# Side-chain edits at a nanobody interface with an anti-sigma factor antagonist

The starting design is a 126-residue nanobody (VHH) that sits across helices and adjoining loops of its target, an anti-sigma factor antagonist from Actinomycetes.

Target sequence: MSTLTVTRRDSATGPVLDVTGSLDYDHASTLRHEVRLLALESGQCLSIDLSGLDFCDSSGISALLAARQHALAAGADIALLAVPANTLRIMSMVGLNRVFTIHPGTA

Starting design: QVQLQESGGGLVQPGSSLRLSCAASGFEFEDFFMHWVRQAPGKGPEWVSIIDNFLGFENYATSVKGRFSISRDNPSKTLYLQMNSLRPEDSAVYYCARDLDFGFGVDDGPDFFDYRGQGTQVTVSS

Computed backbone of the complex, before any changes:
């Protein structure tokens, strides 16, 4: 059975959400819920670490876009960490790489 | 069960406009990012445009940017492509497609779009 685990840690620039498992139709609401619980402040950066991601569909990408809207509404930035290579290639082809700041690796 | 039916193509002069439609059924249309892809005779598929299902994100291939506009109407489960200032090089069969998994689950990364329709022919003759 697929699952999604979202855990929070902090970095020098703001909160980091570690996303592990399947970010899909059945589980995207878990990410949306965790994002809504964040108390983001202006000038911070919300980082979403995708190094543990096993699967992602359109609902998953929509949840990442919703996280971006949440961060921007708070005056914060957003970044995606460790996007899988095939997903990054497709995101780049369709221009989603311009919507998100994307960093290799988890640090 | 999953169906996508494209329509609205035709034979037009350069500089003309056309509006393509894609009628979707058999799935939760509003939960998917949707794409337009075109294929000219003897060539591989060329991605044209994407629209998301939530925030109004849309983007276009460089060759059509500023001339084409993608839109959707989730209640009617319909995707649209407004094509303005058409050129002979826009001639192709146009398909709508779902984006299923953004490359996560595919062994054959070159064709991640889920095509289901027959397409609609657009011919721009000079």
């Amino acid at each position: 059975m697929s699952t999604l685990t979202v855990t929070r840690r902090d970095s020098a620039t703001g909160p980091v959400l570690d996303v592990t498992g399947s970010l899909d139709y059945d589980h995207a609401s878990t990410l949306r819920h965790e994002v809504r619980l964040l108390a983001l402040e202006s000038g911070q950066c919300l980082s979403i670490d995708l190094s543990g991601l096993d699967f992602c569909d359109s609902s998953g990408i929509s949840a990442l876009l919703a996280a971006r809207q949440h961060a921007l509404a708070a005056g914060a930035d957003i970044a995606l960490l460790a996007v899988p290579a095939n997903t990054l290639r497709i995101m780049s082809m369709v221009g989603l790489n311009r919507v998100f700041t994307i960093h290799p690796g988890t640090a | 069960q999953v169906q996508l039916q494209e329509s609205g193509g035709g034979l037009v002069q350069p500089g003309s406009s056309l509006r393509l439609s894609c009628a979707a059924s058999g799935f939760e249309f509003e939960d998917f990012f949707m794409h337009w892809v075109r294929q000219a005779p003897g060539k591989g598929p060329e991605w044209v445009s994407i629209i998301d299902n939530f925030l109004g994100f849309e983007n276009y291939a460089t060759s059509v940017k500023g001339r084409f506009s993608i839109s959707r109407d989730n209640p009617s489960k319909t995707l649209y492509l407004q094509m303005n200032s058409l050129r002979p090089e826009d001639s192709a069969v146009y398909y709508c497609a779902r984006d299923l998994d953004f490359g996560f689950g595919v062994d054959d990364g070159p064709d991640f779009f889920d095509y289901r329709g027959q397409g609609t022919q657009v011919t721009v003759s000079s």

All structures and binding outcomes described here are computed, and none has been measured. Residues are numbered sequentially along each chain, without an antibody numbering scheme.

In CDR1, binder F33 lies against the target helix bearing S58 to L65. CDR2 and framework residue W47 cover the hydrophobic surface around target V94 and L96. CDR3 spreads its phenylalanines from the target's L53 to D57 loop across to I90 and M93. Each candidate edits the binder in the best design so far and is compared with that design.

## The aromatic contacts and their neighbours

The first candidate combines F102N and F104S. Binder F102 rests against target D57, I61, I90 and L96 and has a backbone hydrogen bond to T87, while F104 covers target L53 to C56, P84 and T87. The pair scores far below the starting design. No reliable pose emerges, plausibly because small polar side chains cannot replace the buried surface of the rings.

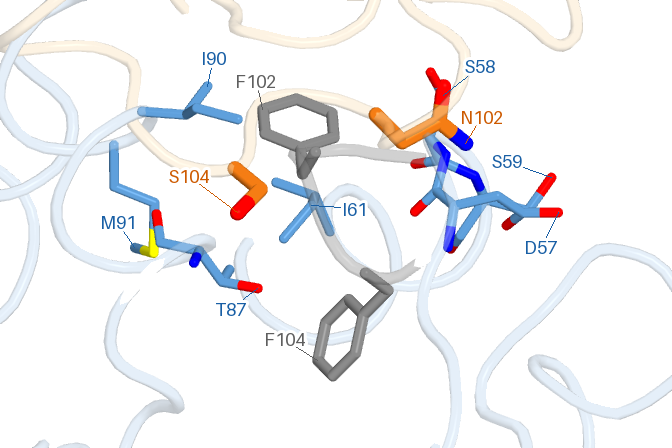
F102N and F104S are overlaid on the earlier pose near target I61, T87 and I90, with old side chains gray, new ones orange and target residues blue. The close-ups each come from a single predicted structure, whose polar contacts are dashed; a bond that most other predictions lack is treated as absent in the text.

H35M replaces a CDR1 histidine that only grazes target V94. The ranking is essentially unchanged, and the edit is not kept. Methionine finds no steady partner, binder D31 and F113 lose their packing on target Y25 and M93, and binder D99 comes near the like-charged target D57. The histidine itself appears to contribute little.

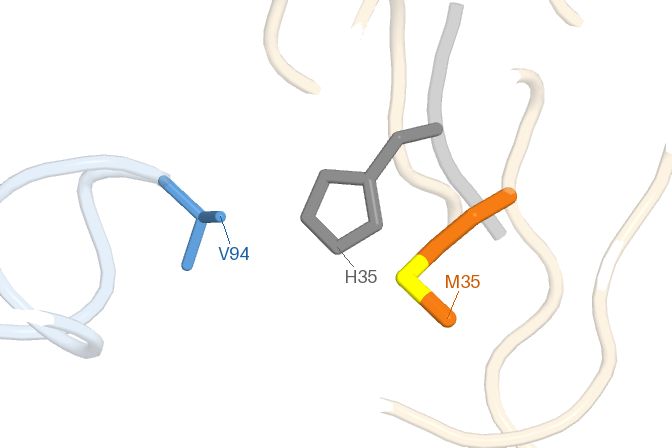
H35M is shown beside target V94.

F57G removes the CDR2 ring that lies on target L96 and V99. This candidate is predicted to bind more weakly. Its placement is uncertain, but glycine presumably leaves that hydrophobic patch uncovered and may loosen the loop.

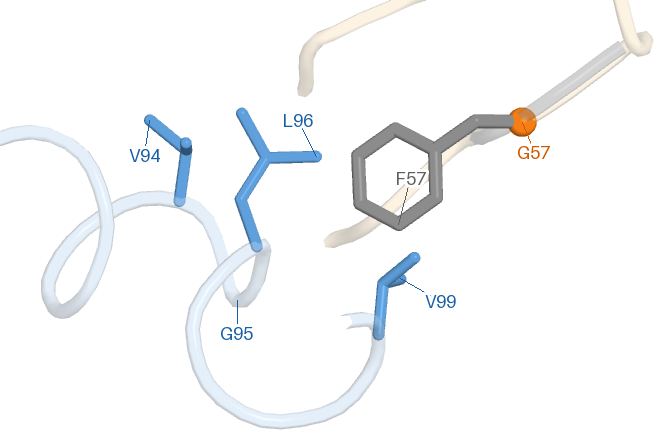
F57G is overlaid on the earlier pose near target V94, L96 and V99.

F57D puts an acid at the same site and comes with F112L, where the original ring contacts target I90 and M93. Together they rank far worse. The complex is poorly defined, and one likely cost is stripping water from a carboxylate beside nonpolar side chains.

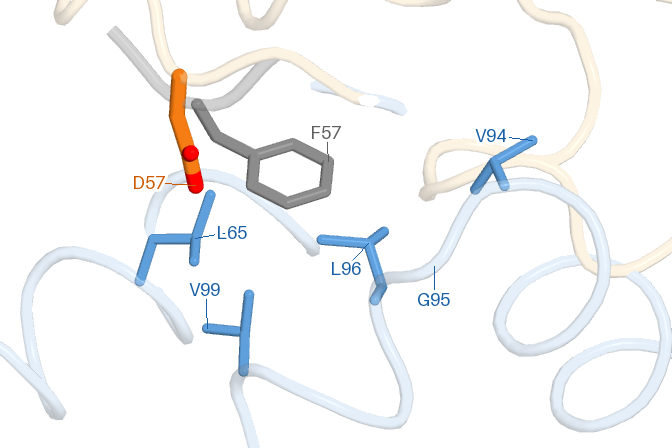
F57D is superimposed on the earlier pose near target L65, L96 and V99.

The next candidate carries F33Y and G109K. Binder F33 touches target S58, I61, S62 and L65, with a backbone hydrogen bond to S58, and G109 makes one to target R89. The combination is expected to hurt greatly, and it gives no dependable pose. The added hydroxyl may crowd the helix, or the lysine may be repelled by R89.

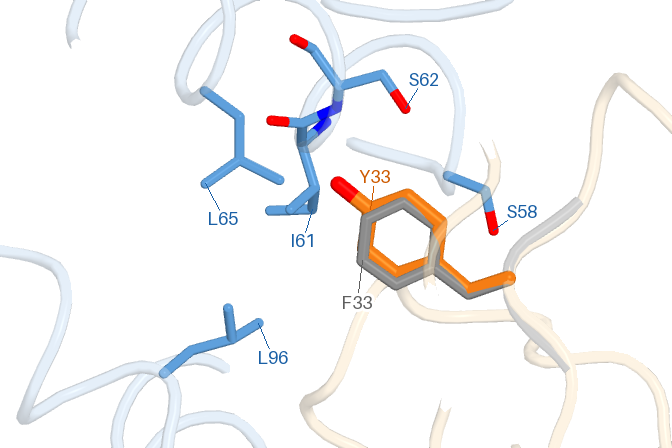
F33Y is overlaid on the earlier pose near target S58, I61, S62 and L65.

F33W enlarges that helix-facing ring, while F104K replaces the ring on the target's L53 to C56 stretch. The candidate scores below the starting design. Its contacts cannot be assigned with confidence, although an indole may be too bulky for the space against the helix.

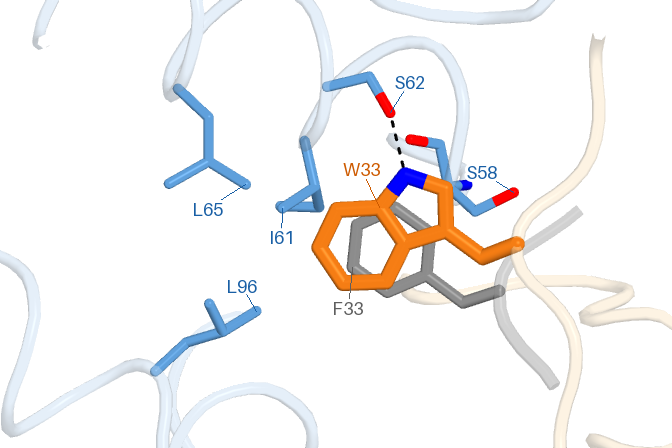
F33W is shown with target I61, S62, L65 and L96.

I50H alters a CDR2 contact with target V94, and F102Y adds a hydroxyl to the ring beside target I61, I90 and L96. Weaker binding is predicted, without a settled pose. Both edits bring polar groups to largely nonpolar contacts, so either could be responsible.

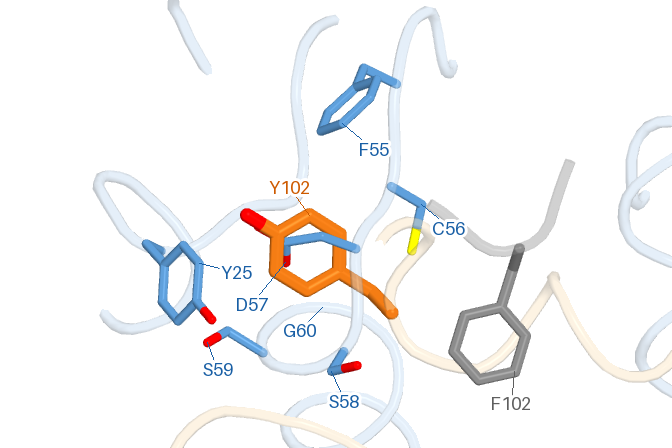
F102Y is overlaid on the earlier pose near target F55, C56, D57 and S58.

F33Y and F57Y add hydroxyls to the rings facing target I61 and V99, respectively. The result ranks far worse, and the binder cannot be placed reliably. Since the edits are chemically small, at least one site probably lacks room or a hydrogen-bond partner for a hydroxyl.

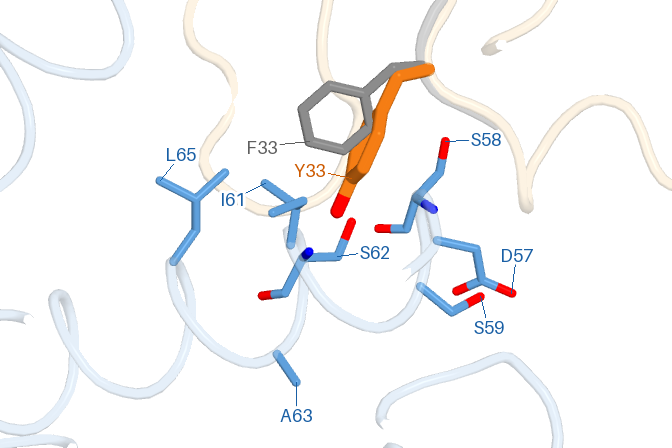
F33Y is superimposed on the earlier pose near target D57, S58, I61 and S62.

## CDR3 and the surrounding contacts

G103D and F104R change adjacent residues: a glycine that brushes target N86 and I90, and the ring over target L53 to C56. The candidate scores about level with the starting design and is not kept. Binder R104 merely skims target N86, but D103 now lies against target F55, F102 reaches target C56, and D99 gains a hydrogen bond to target S58. These gains may offset the lost ring.

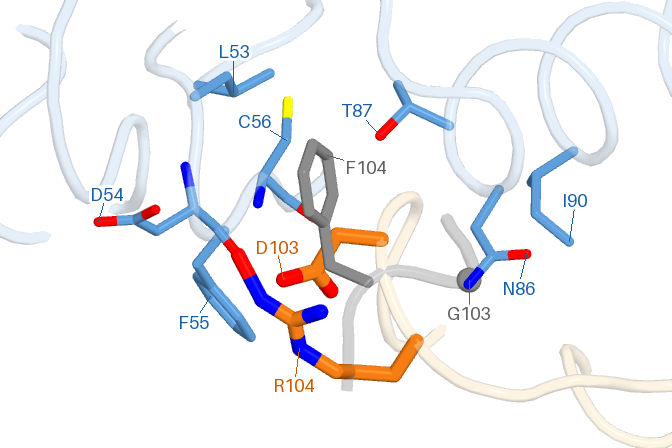
F104R and G103D are shown with target D54, F55, C56 and N86.

F112L is now made alone, at the contact with target I90 and M93. Predicted binding hardly changes, so the starting design stays. Leucine keeps both partners, binder L100 and F102 gain packing on target I90 and M91, and D99 gains a hydrogen bond to target S58. An aliphatic side chain seems sufficient here, which points to F57D as the main liability in the earlier pair.

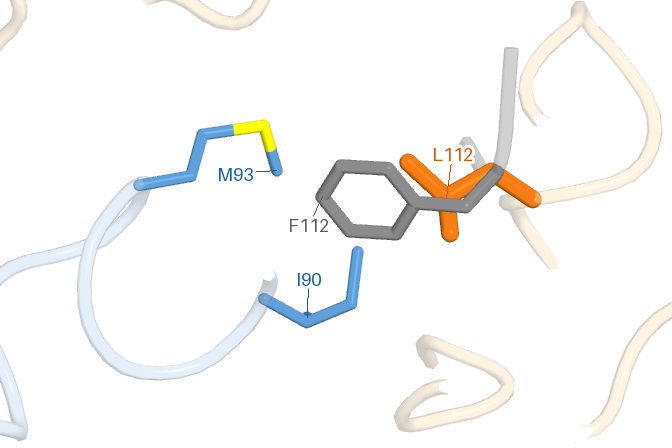
F112L is shown beside target I90 and M93.

F33M puts a flexible chain in place of the ring against target I61 and S62, and F112Y modifies the ring on target I90 and M93. These edits are expected to hurt. No clear pose is available to separate them, but methionine may fit the helix less well, or the tyrosine hydroxyl may be awkward to bury.

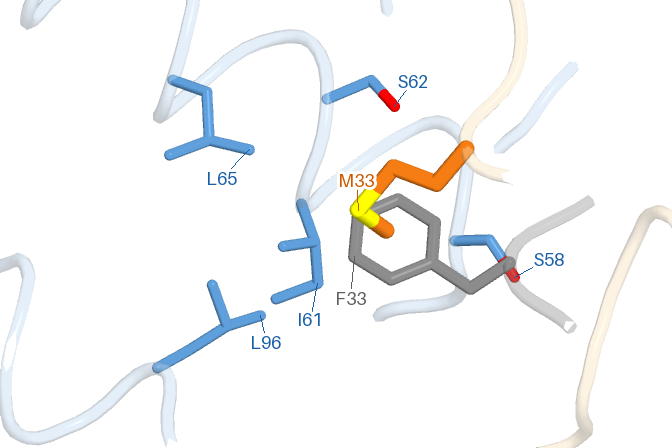
F33M is shown with target S58, I61, S62 and L65.

F57Y and F102S alter two rings that both touch target L96, the second also reaching I61 and I90. This candidate scores far below the starting design and has no trustworthy placement. Serine probably leaves a hydrophobic gap, though the tyrosine may add to the loss.

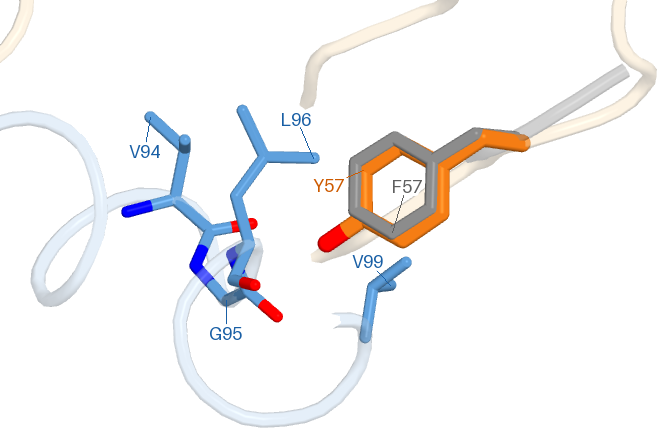
F57Y is overlaid on the earlier pose near target G95, L96 and V99.

G105A and G109I replace two CDR3 glycines, the first without a lasting target contact and the second with a backbone hydrogen bond to target R89. The pair ranks better, and both edits enter the best design so far. Binder I109 trades that bond for packing on target M93, while A105 still has no steady partner. Binder F57 gains target G95, and F102 gains target M91 and a backbone-to-backbone hydrogen bond with C56. Added hydrophobic contact and a stiffer loop are both plausible causes.

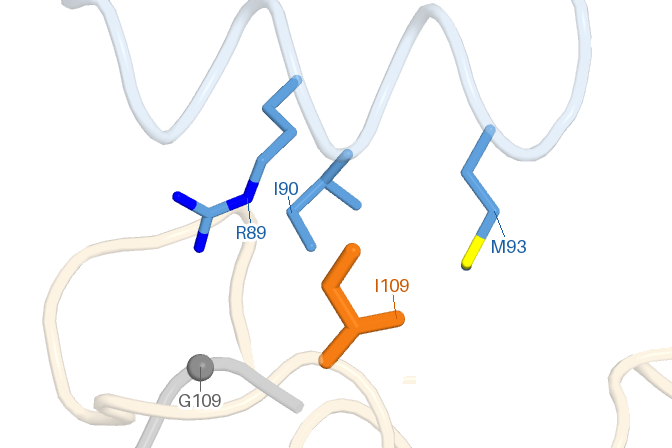
G109I is shown with target R89, I90 and M93.

## Polar positions and the helix face

H35L places leucine at the histidine that lightly touches target V94. It scores below the best design so far, and its pose is unresolved. So slight a contact does not explain the loss. Methionine is tolerated in the starting design, so leucine's branched shape may fit poorly within the binder.

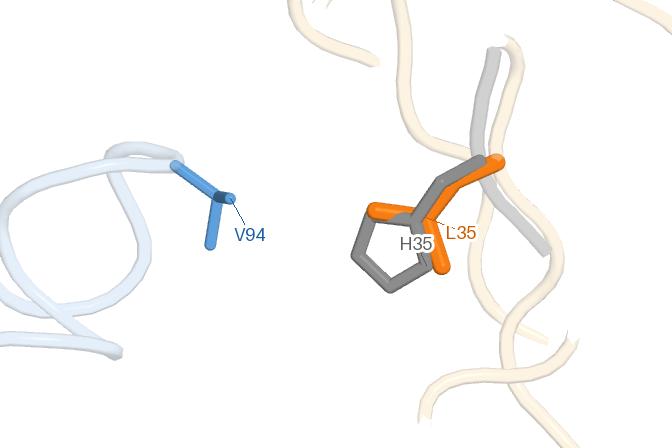
H35L is shown beside target V94.

L100K changes a CDR3 leucine in marginal contact with target F55 and D57. The candidate is predicted to bind more tightly, and the edit is carried forward. Lysine only grazes D57, and binder F57 loses its contact with target G95. No salt bridge appears to explain the gain, though longer-range attraction to the acidic target loop is possible.

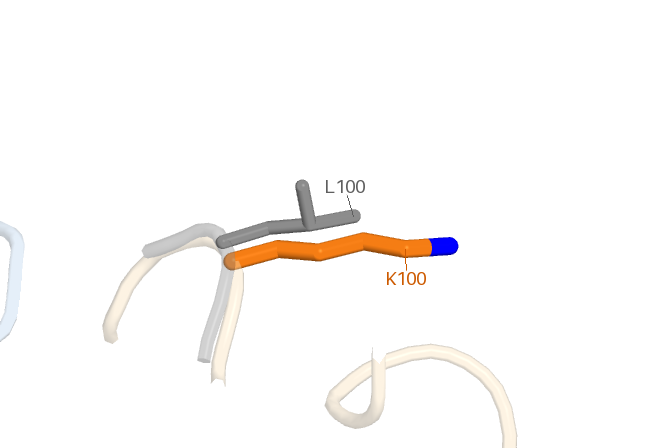
L100K is shown with no target residue near enough to be drawn.

D31F and N59F exchange polar residues for rings. In the best design so far, binder D31 lies against target Y25 and hydrogen-bonds to it, and N59 hydrogen-bonds to the backbone of target V94. The candidate ranks far worse, with no credible pose. Phenylalanine side chains can make neither bond, and their bulk may also interfere.

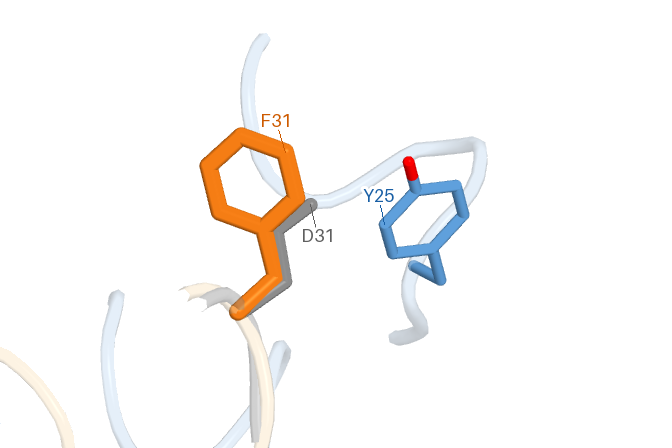
D31F is overlaid on the earlier pose beside target Y25.

N53D and F54E introduce two acids into CDR2, where N53 hydrogen-bonds to target S62 and F54 has only glancing contact with target R32 and S62. The edits are expected to help, and both are kept. Binder D53 retains the bond to S62, and E54 forms a salt bridge with R32. Exchanging a little-used ring for a charge pair is the likely benefit, although neither edit is tested alone.

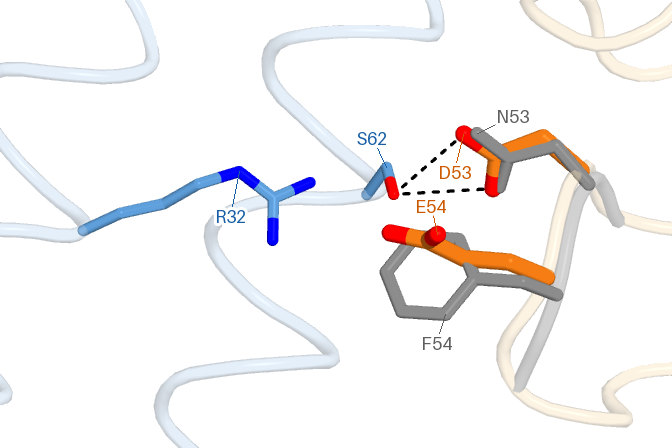
F54E and N53D are shown with target R32 and S62.

F33W is next paired with D101P. Binder F33 now rests on target S58, I61 and S62, and D101 on target F55. Much weaker binding is predicted, and the new contacts are uncertain. Tryptophan may crowd the helix, while proline could distort the backbone leading into binder F102.

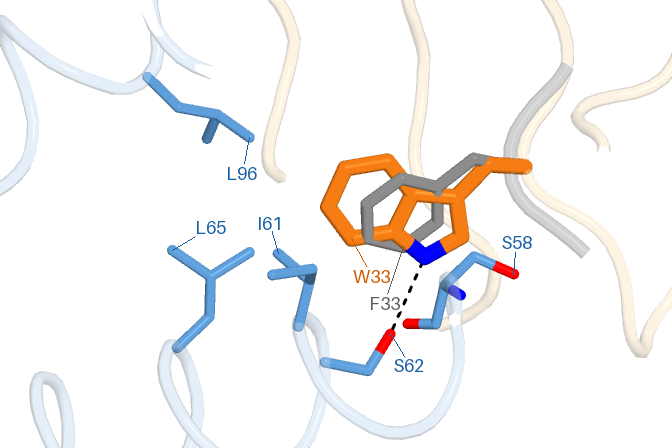
F33W is shown with target S58, I61, S62 and L65.

F33W and F104K recur in the updated design, replacing the rings on the target's S58 helix and L53 to C56 loop. The pair scores far below the best design so far and again yields no reliable pose. Every candidate that alters F33 ranks worse, which casts suspicion on the tryptophan, but the lysine cannot be excluded.

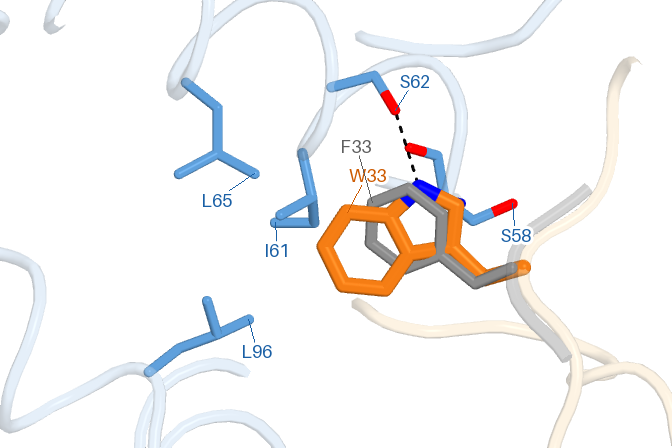
F33W is shown among target S58, I61, S62 and L96.

## What the target wants from a binder

The best design overall carries N53D, F54E, L100K, G105A and G109I. It ranks far better than the starting design, and its interface is predicted with confidence.

Final design: QVQLQESGGGLVQPGSSLRLSCAASGFEFEDFFMHWVRQAPGKGPEWVSIIDDELGFENYATSVKGRFSISRDNPSKTLYLQMNSLRPEDSAVYYCARDKDFGFAVDDIPDFFDYRGQGTQVTVSS

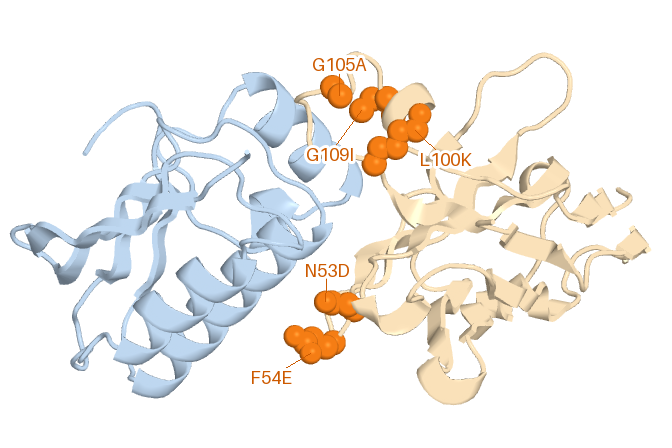
The final complex is shown with the target pale blue, the binder pale orange and the side chains that differ from the start as orange spheres.

The predictions favor a hydrophobic centre built on binder F33 against target S58, I61 and S62, F57 against target L96 and V99, and F102 among target I61, I90, M91 and L96. Of these, only F57 is tested alone, so the case for the others rests on paired edits. Nearby positions appear more permissive: binder position 112 accepts phenylalanine or leucine, and F104 can give way to arginine when G103D accompanies it. Isoleucine at 109, together with alanine at 105, is favored and extends the cover over target M93.

Around this centre, the predictions favor matched polar groups: acids at binder positions 53 and 54 facing target S62 and R32, lysine at 100 near target D57, and retained hydrogen bonds from D31 and N59 to target Y25 and the V94 backbone. They argue against shrinking, enlarging or adding polarity to the central rings, even with tyrosine, against leucine at binder position 35, and against replacing D31 and N59 together with phenylalanine.